# Side-chain replacements in a minibinder for an HxlR family regulator

The target was a bacterial transcriptional regulator of the HxlR family.

Target sequence: MEVIDPLCSGPKRFKELSREVSGITDKTLSRELKSMQLNKLIRREVHDTAPPTVEYTVTEHGKSLRKVLYELWSWGREHRREIIGK

Starting binder: PSEEEELKILDEEVEELIRELRKVMKKRGEFDPENPSKGGPNSIYFLIYLALKEFKKYIKKYPSLAKRQEKVVDAVREFLKKVKEIEEEEN

A model of the two together, with the target as the first chain:
């Protein structure tokens, strides 16, 4: 779910996300965005421009998921220190 | 409350969150993680479920992490609260 972090800083288009998420292929990014949209973690907005523009934004549900991932990551860091003895 | 009682409360809270998460996965038509025949799509709910199962194994082993563990519980609770709100709107 590396796509959530860039979207928390504001709306993004597909190519912007492709550049900001290191190492992601366009096929993988498209699949991830579709999955996230179906889970209501993001919104996909089509703007009436010429040509039409598509932007992705994070929802409040998506922000709550990011919080879960952050807290698990933070706990994992502290847990690893306890195991290593530091 | 004693440190042991605090850890027991945390352990019970995590178990409740795991049960709620499993109910969400069942309602959405996802596979049952207690019977892992993995044929469905990768699910954020299943990933969180696995993380909570792992997290639960270590709660009592590392009481010095209790404050960090409470933050994990709080975050998952808020996430699942929003899931329930969305499900009520969809019906």
């Amino acid at each position: 779910m590396e796509v959530i972090d860039p979207l928390c800083s504001g709306p993004k288009r597909f190519k912007e996300l492709s550049r900001e998420v290191s190492g992601i292929t366009d096929k993988t990014l498209s699949r991830e965005l579709k999955s996230m949209q179906l889970n209501k973690l993001i919104r996909r907005e089509v703007h009436d421009t010429a040509p039409p523009t598509v932007e992705y934004t994070v929802t409040e549900h998506g922000k709550s998921l990011r919080k879960v991932l952050y807290e698990l990551w933070s706990w994992g860091r502290e847990h690893r220190r306890e195991i290593i003895g530091k | 409350p004693s440190e042991e009682e605090e850890l027991k409360i945390l352990d019970e809270e995590v178990e409740e969150l795991i049960r709620e998460l499993r109910k969400v996965m069942k309602k959405r038509g996802e596979f049952d993680p207690e019977n892992p025949s993995k044929g469905g799509p990768n699910s954020i709910y299943f990933l969180i479920y696995l993380a909570l199962k792992e997290f639960k194994k270590y709660i009592k082993k590392y009481p010095s992490l209790a404050k960090r563990q409470e933050k994990v519980v709080d975050a998952v609770r808020e996430f699942l609260k929003k899931v329930k709100e969305i499900e009520e709107e969809e019906n």

All structures and binding effects described here were computed, and none has been tested experimentally.

## K71→R + K82→T

This mutant was predicted to improve binding and became the running best. On the binder's third helix, R71 kept the lysine's packing against target E71 and added a salt bridge. Farther along, K82 had rested against target E60 and S64, whereas the shorter threonine hydrogen-bonded to H61 and S64 and packed on H61. Either new polar pairing could account for the gain.

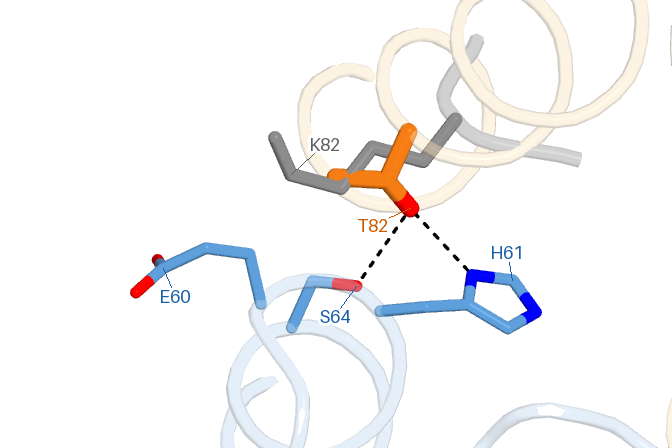
K82→T beside target E60, H61 and S64, with the old side chain in gray, the new one in orange and target residues in blue. The close-ups each come from a single predicted structure, whose polar contacts are dashed; the text counts only contacts that most of the models share.

## F55→L + R68→F + Q69→I + A75→F

The predicted effect was strongly negative, and no reliable bound arrangement emerged. Binder F55 and Q69 had lain against target W75, while R68 had made polar bonds to target S74 and E78. Binder A75 had fitted against target K67, V68 and E71, where a phenylalanine may have been too bulky, although no single replacement could be blamed.

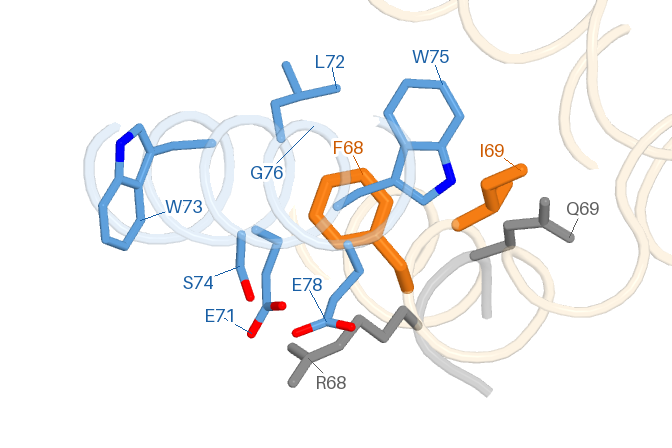
R68→F and Q69→I, overlaid on the earlier design's pose, with target residues E71 through G76 and E78.

## Y62→F + A66→L

The pair outperformed the running best in silico and was carried forward. Without its hydroxyl, the ring at binder loop position 62 still packed against target H79, E82 and I83. Position 66 had no lasting target contact before or after. Nearby, binder L65 gained packing on target W75 and Q69 gained a hydrogen bond to it, suggesting that this region had settled more closely.

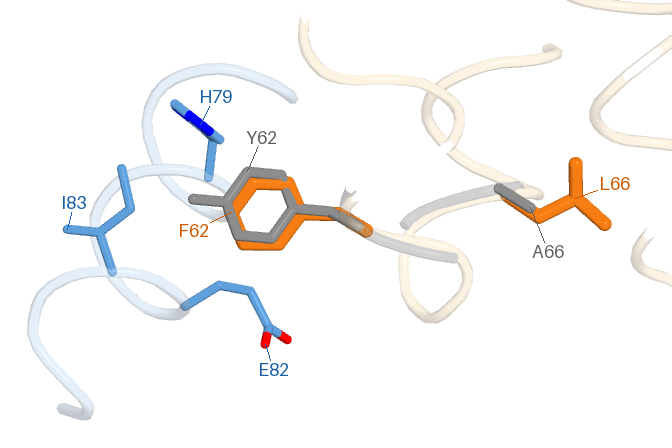
Y62→F and A66→L, shown with target H79, E82 and I83.

## A51→G + R68→Y + E78→R + T82→V

This mutant was predicted to bind far worse. Glycine in the binder's second helix nearly lost the alanine's contact with target L72. Y68 lay against target W75 instead of bonding to S74 and E78, and V82, lacking a hydroxyl, kept only its packing on target H61. Binder position 78 went from grazing target S64 to no steady contact. The whole binder also shifted, obscuring each replacement's share.

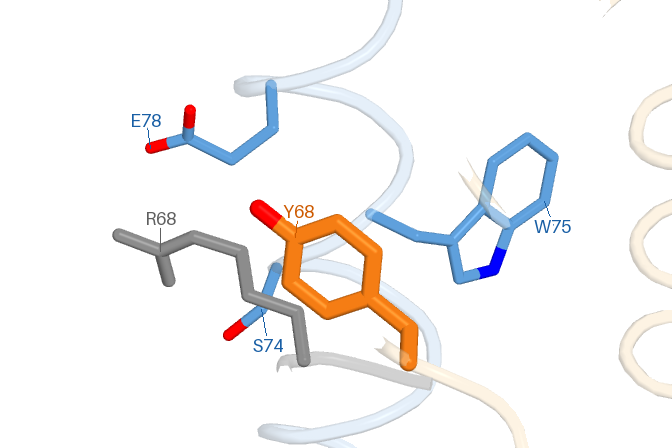
R68→Y with target S74, W75 and E78.

## F62→Y + T82→K

Restoring these two starting residues was predicted to impair binding. Y62 touched target H79 and E82 but no longer I83, and K82 packed on target S64 without the threonine's hydrogen bonds. Since R71 and L66 remained, at least one of F62 and T82 appeared to have been contributing.

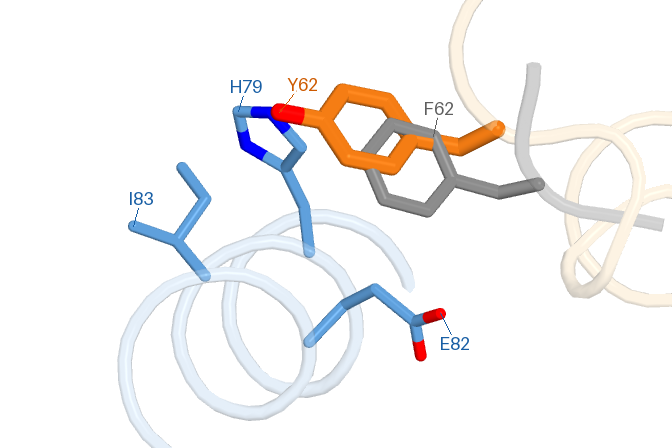
F62→Y beside target H79, E82 and I83.

## V72→A + E90→R

The mutant was markedly inferior by the score. Binder V72 had spanned target E71, L72 and W75, but alanine reached only E71. Near the binder's C-terminus, arginine replaced a salt bridge to target K40 with a close approach of positive charges. Both lost hydrophobic packing and repulsion were plausible causes.

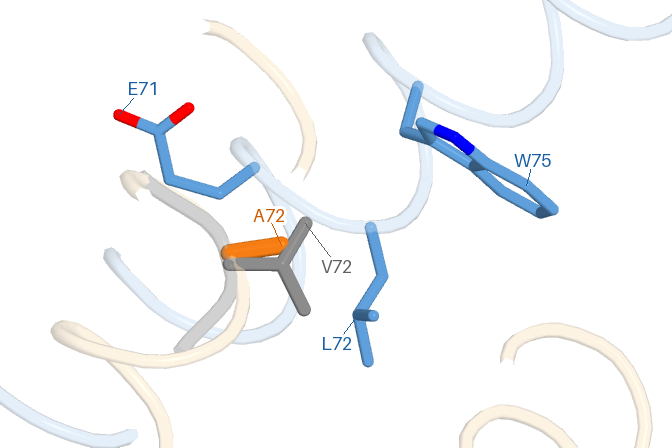
V72→A with target E71, L72 and W75.

## Y45→F + R68→V

Predicted binding was essentially unchanged, so the running best stayed. Binder Y45 had only brushed target H61, and phenylalanine made no steady contact. V68 gave up the hydrogen bond to target S74 and the salt bridge to target E78. It packed on W75 as binder L65 and Q69 lost hold of that ring, while binder R71 picked up S74. These exchanges may have balanced out, making R68 replaceable.

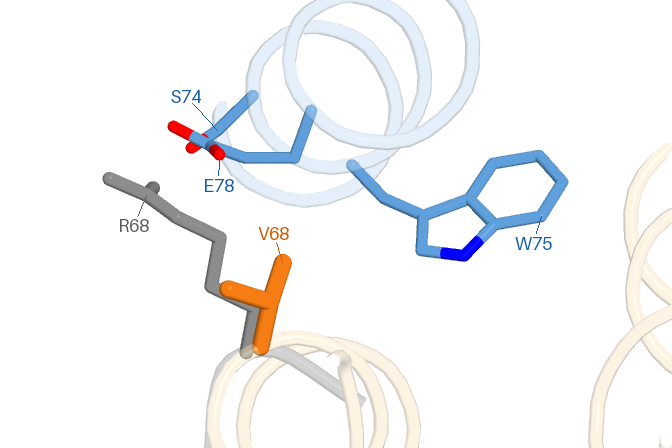
R68→V near target S74, W75 and E78.

## R71→Y + F79→L

These replacements underperformed severely in silico, leaving no dependable model of the complex. Tyrosine could not supply the charge that had paired with target E71. Binder F79 had covered target H61, S64, L65 and V68, a broad patch that leucine might fill less well.

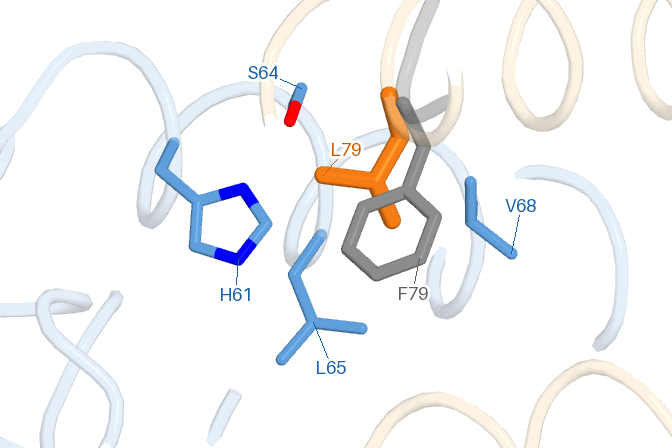
F79→L, overlaid on the earlier design's pose, with target H61, S64, L65 and V68.

## G40→N + T82→D

The predicted effect was negative. Binder loop position 40 made no steady target contact with either residue. D82 kept packing on target H61 and a hydrogen bond to S64, but lost the bond to H61. Its negative charge may also have been unwelcome near target E60. Elsewhere, binder R68 came close to the like-charged target R77.

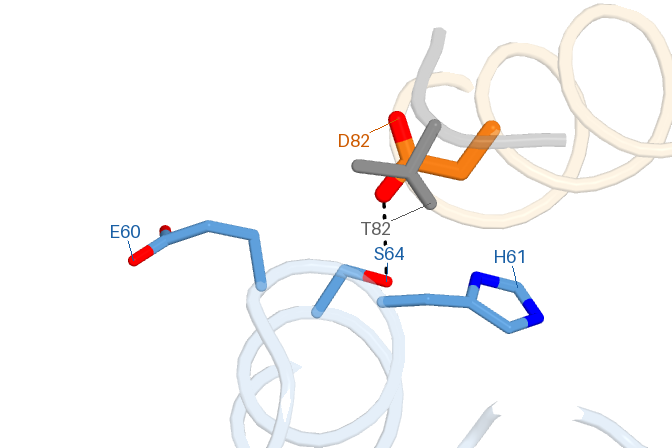
T82→D beside target E60, H61 and S64.

## Y45→D + Y58→T

This second-helix mutant was predicted to bind worse. D45 lost a marginal contact with target H61. Binder Y58 had reached both target W75 and H79, but the short threonine reached only W75. Binder A51 also lost its packing on target L72, and binder L65 and Q69 loosened from W75, suggesting effects beyond the replaced sites.

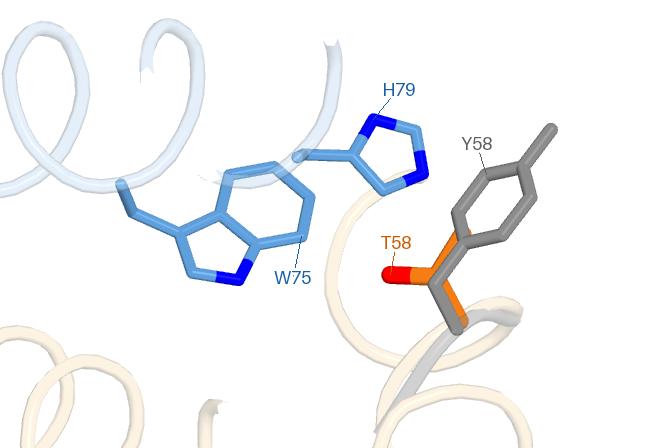
Y58→T with target W75 and H79.

## S64→W + F79→A

A large impairment of binding was predicted, and the binder could not be placed with confidence. Binder S64 had hydrogen-bonded to target E82, a role the bulky tryptophan was unlikely to reproduce. Alanine removed the ring that had covered the target patch from H61 to V68. Again, shrinking F79 accompanied a steep decline, though it was never tested alone.

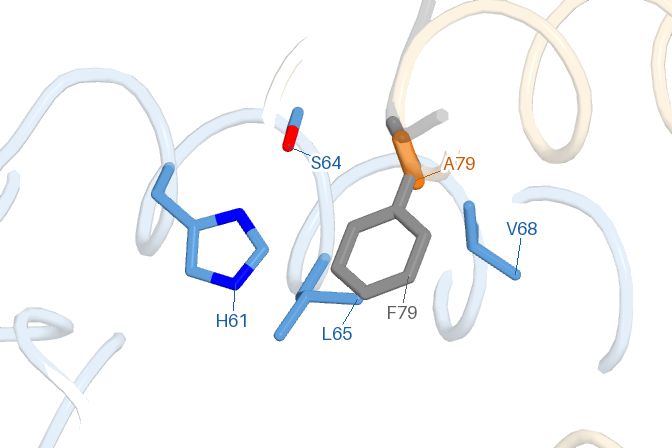
F79→A with target H61, S64, L65 and V68.

## Y45→N + I48→K

By the score, this pair was far inferior, and its bound position was uncertain. Binder I48 had packed against target V68, so lysine probably brought a charge into a hydrophobic site. That seemed a likelier cause than losing Y45's faint contact with target H61.

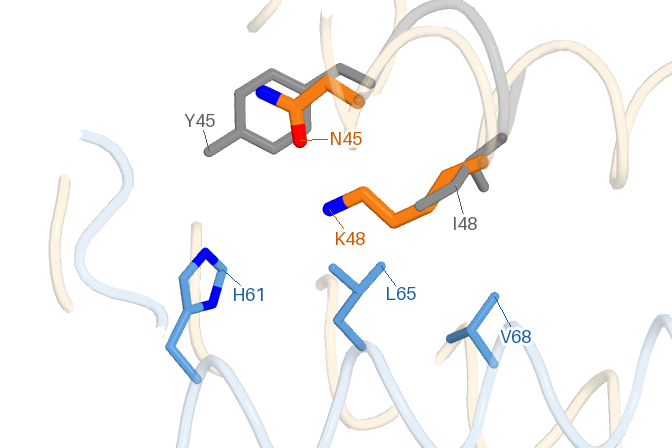
I48→K and Y45→N, overlaid on the earlier design's pose, with target H61, L65 and V68.

## F62→Q + T82→H

The mutant performed about as well as the running best in silico and was not adopted. Q62 stayed against target H79 and added a hydrogen bond to it, but left E82 and I83. H82 traded the threonine's hydrogen bonds for packing on target E60 and H61. Both sites seemed to allow more than one chemistry, unless opposing effects cancelled.

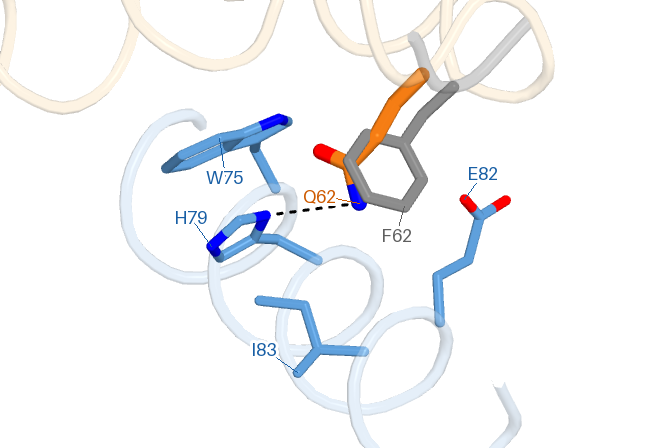
F62→Q with target W75, H79, E82 and I83.

## I44→L + E78→D + F79→Y + V83→L

Although conservative, these replacements were predicted to impair binding. Binder L44 still met target L65, D78 still grazed target S64, and Y79 retained the phenylalanine's partners. L83 even made firmer contact with target H61. However, binder I48 and A51 lost their packing on target V68 and L72, so small changes in shape may have eased the second helix away.

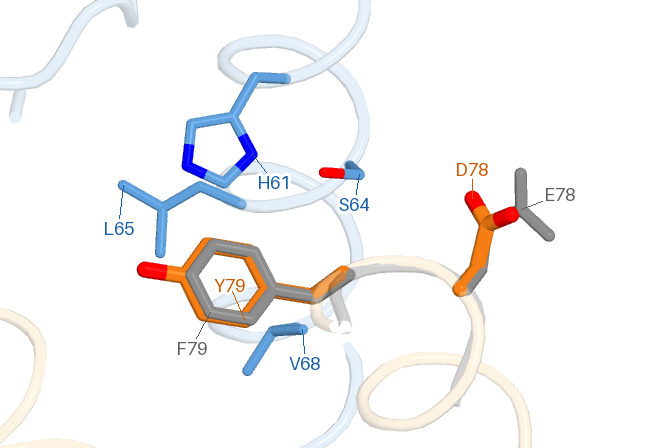
F79→Y and E78→D beside target H61, S64, L65 and V68.

## P41→V + R71→F

This mutant was predicted to bind much worse and yielded no convincing complex. Binder P41 had made no steady target contact, though the rigid proline may have shaped its loop. Phenylalanine, like tyrosine earlier, removed the positive charge facing target E71.

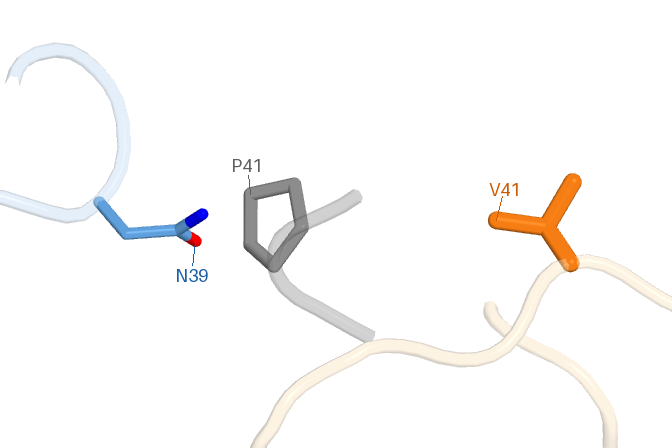
P41→V, overlaid on the earlier design's pose, near target N39.

## I44→V + Y58→R

The predicted effect was neutral, and the running best was retained. Binder V44 preserved the packing on target L65. R58 lay against both target W75 and H79, as tyrosine had. Considered alongside the threonine mutant, this hinted that reach mattered more than aromaticity at position 58.

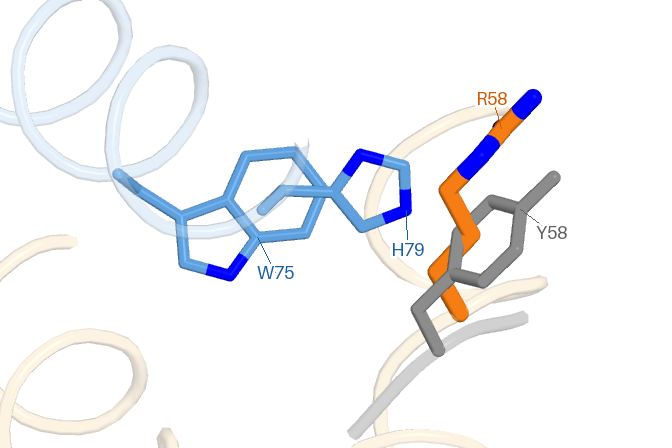
Y58→R with target W75 and H79.

## K8→E + E34→K + L47→K + F55→M

This mutant was superior by the score and became the running best. Binder positions 8, 34 and 47 made no steady target contact before or after, and flexible M55 took over the phenylalanine's packing on target W75. Binder R28 gained a hydrogen bond to target N39, but that bond had also appeared in inferior mutants. Meanwhile, binder Y58 and L65 lost packing on W75, and Q69 lost its hydrogen bond there. The contacts did not explain the gain.

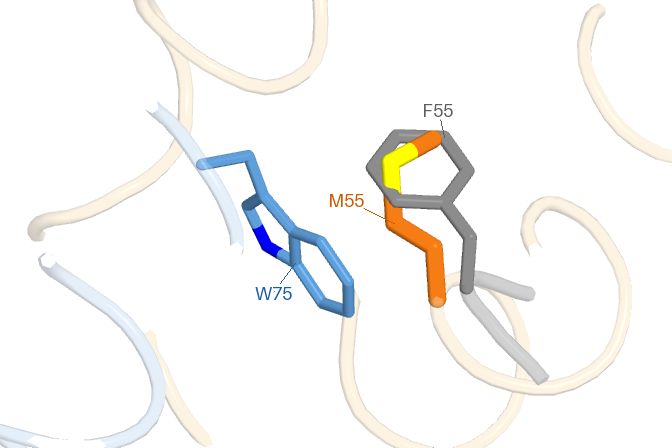
F55→M beside target W75.

## The resulting binder

The best design overall combined K8→E + E34→K + L47→K + F55→M + Y62→F + A66→L + K71→R + K82→T. It was predicted to bind far better than the starting binder, with a confidently modeled interface.

Final binder: PSEEEELEILDEEVEELIRELRKVMKKRGEFDPKNPSKGGPNSIYFKIYLALKEMKKYIKKFPSLLKRQERVVDAVREFLKTVKEIEEEEN

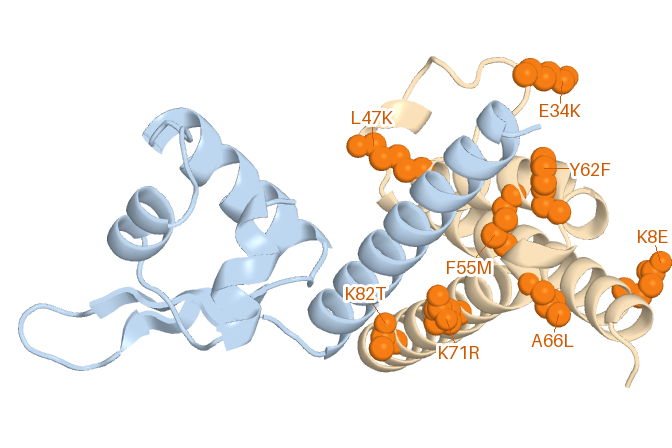
The final complex, with the target in pale blue, the binder in pale orange and side chains that differ from the start as orange spheres.

## What the predictions favor for this target

The predictions favored a hydrophobic core supplied by the binder's second and third helices. Phenylalanine at 79 covered target H61, S64, L65 and V68. Aliphatic residues at 44, 48, 72 and 76, with small alanines at 51 and 75, lined the target face formed by L65, V68 and L72. Methionine or phenylalanine at 55 met target W75, and a long side chain at 58 reached target H79.

Around this core, the favored binder had arginine at 71 facing target E71, glutamate at 90 facing target K40, and serine at 64 bonding to target E82. Threonine at 82 suited target H61 and S64, and phenylalanine at 62 suited target H79 and E82. Histidine at 82 and glutamine at 62 were tolerated together, and the salt bridge from binder R68 appeared dispensable.

Changes to avoid included shrinking binder residues 51, 72 or 79, enlarging 75, charging 48, making 71 aromatic and placing a positive charge at 90. Because every mutant carried several replacements, these preferences remain inferences from combined effects.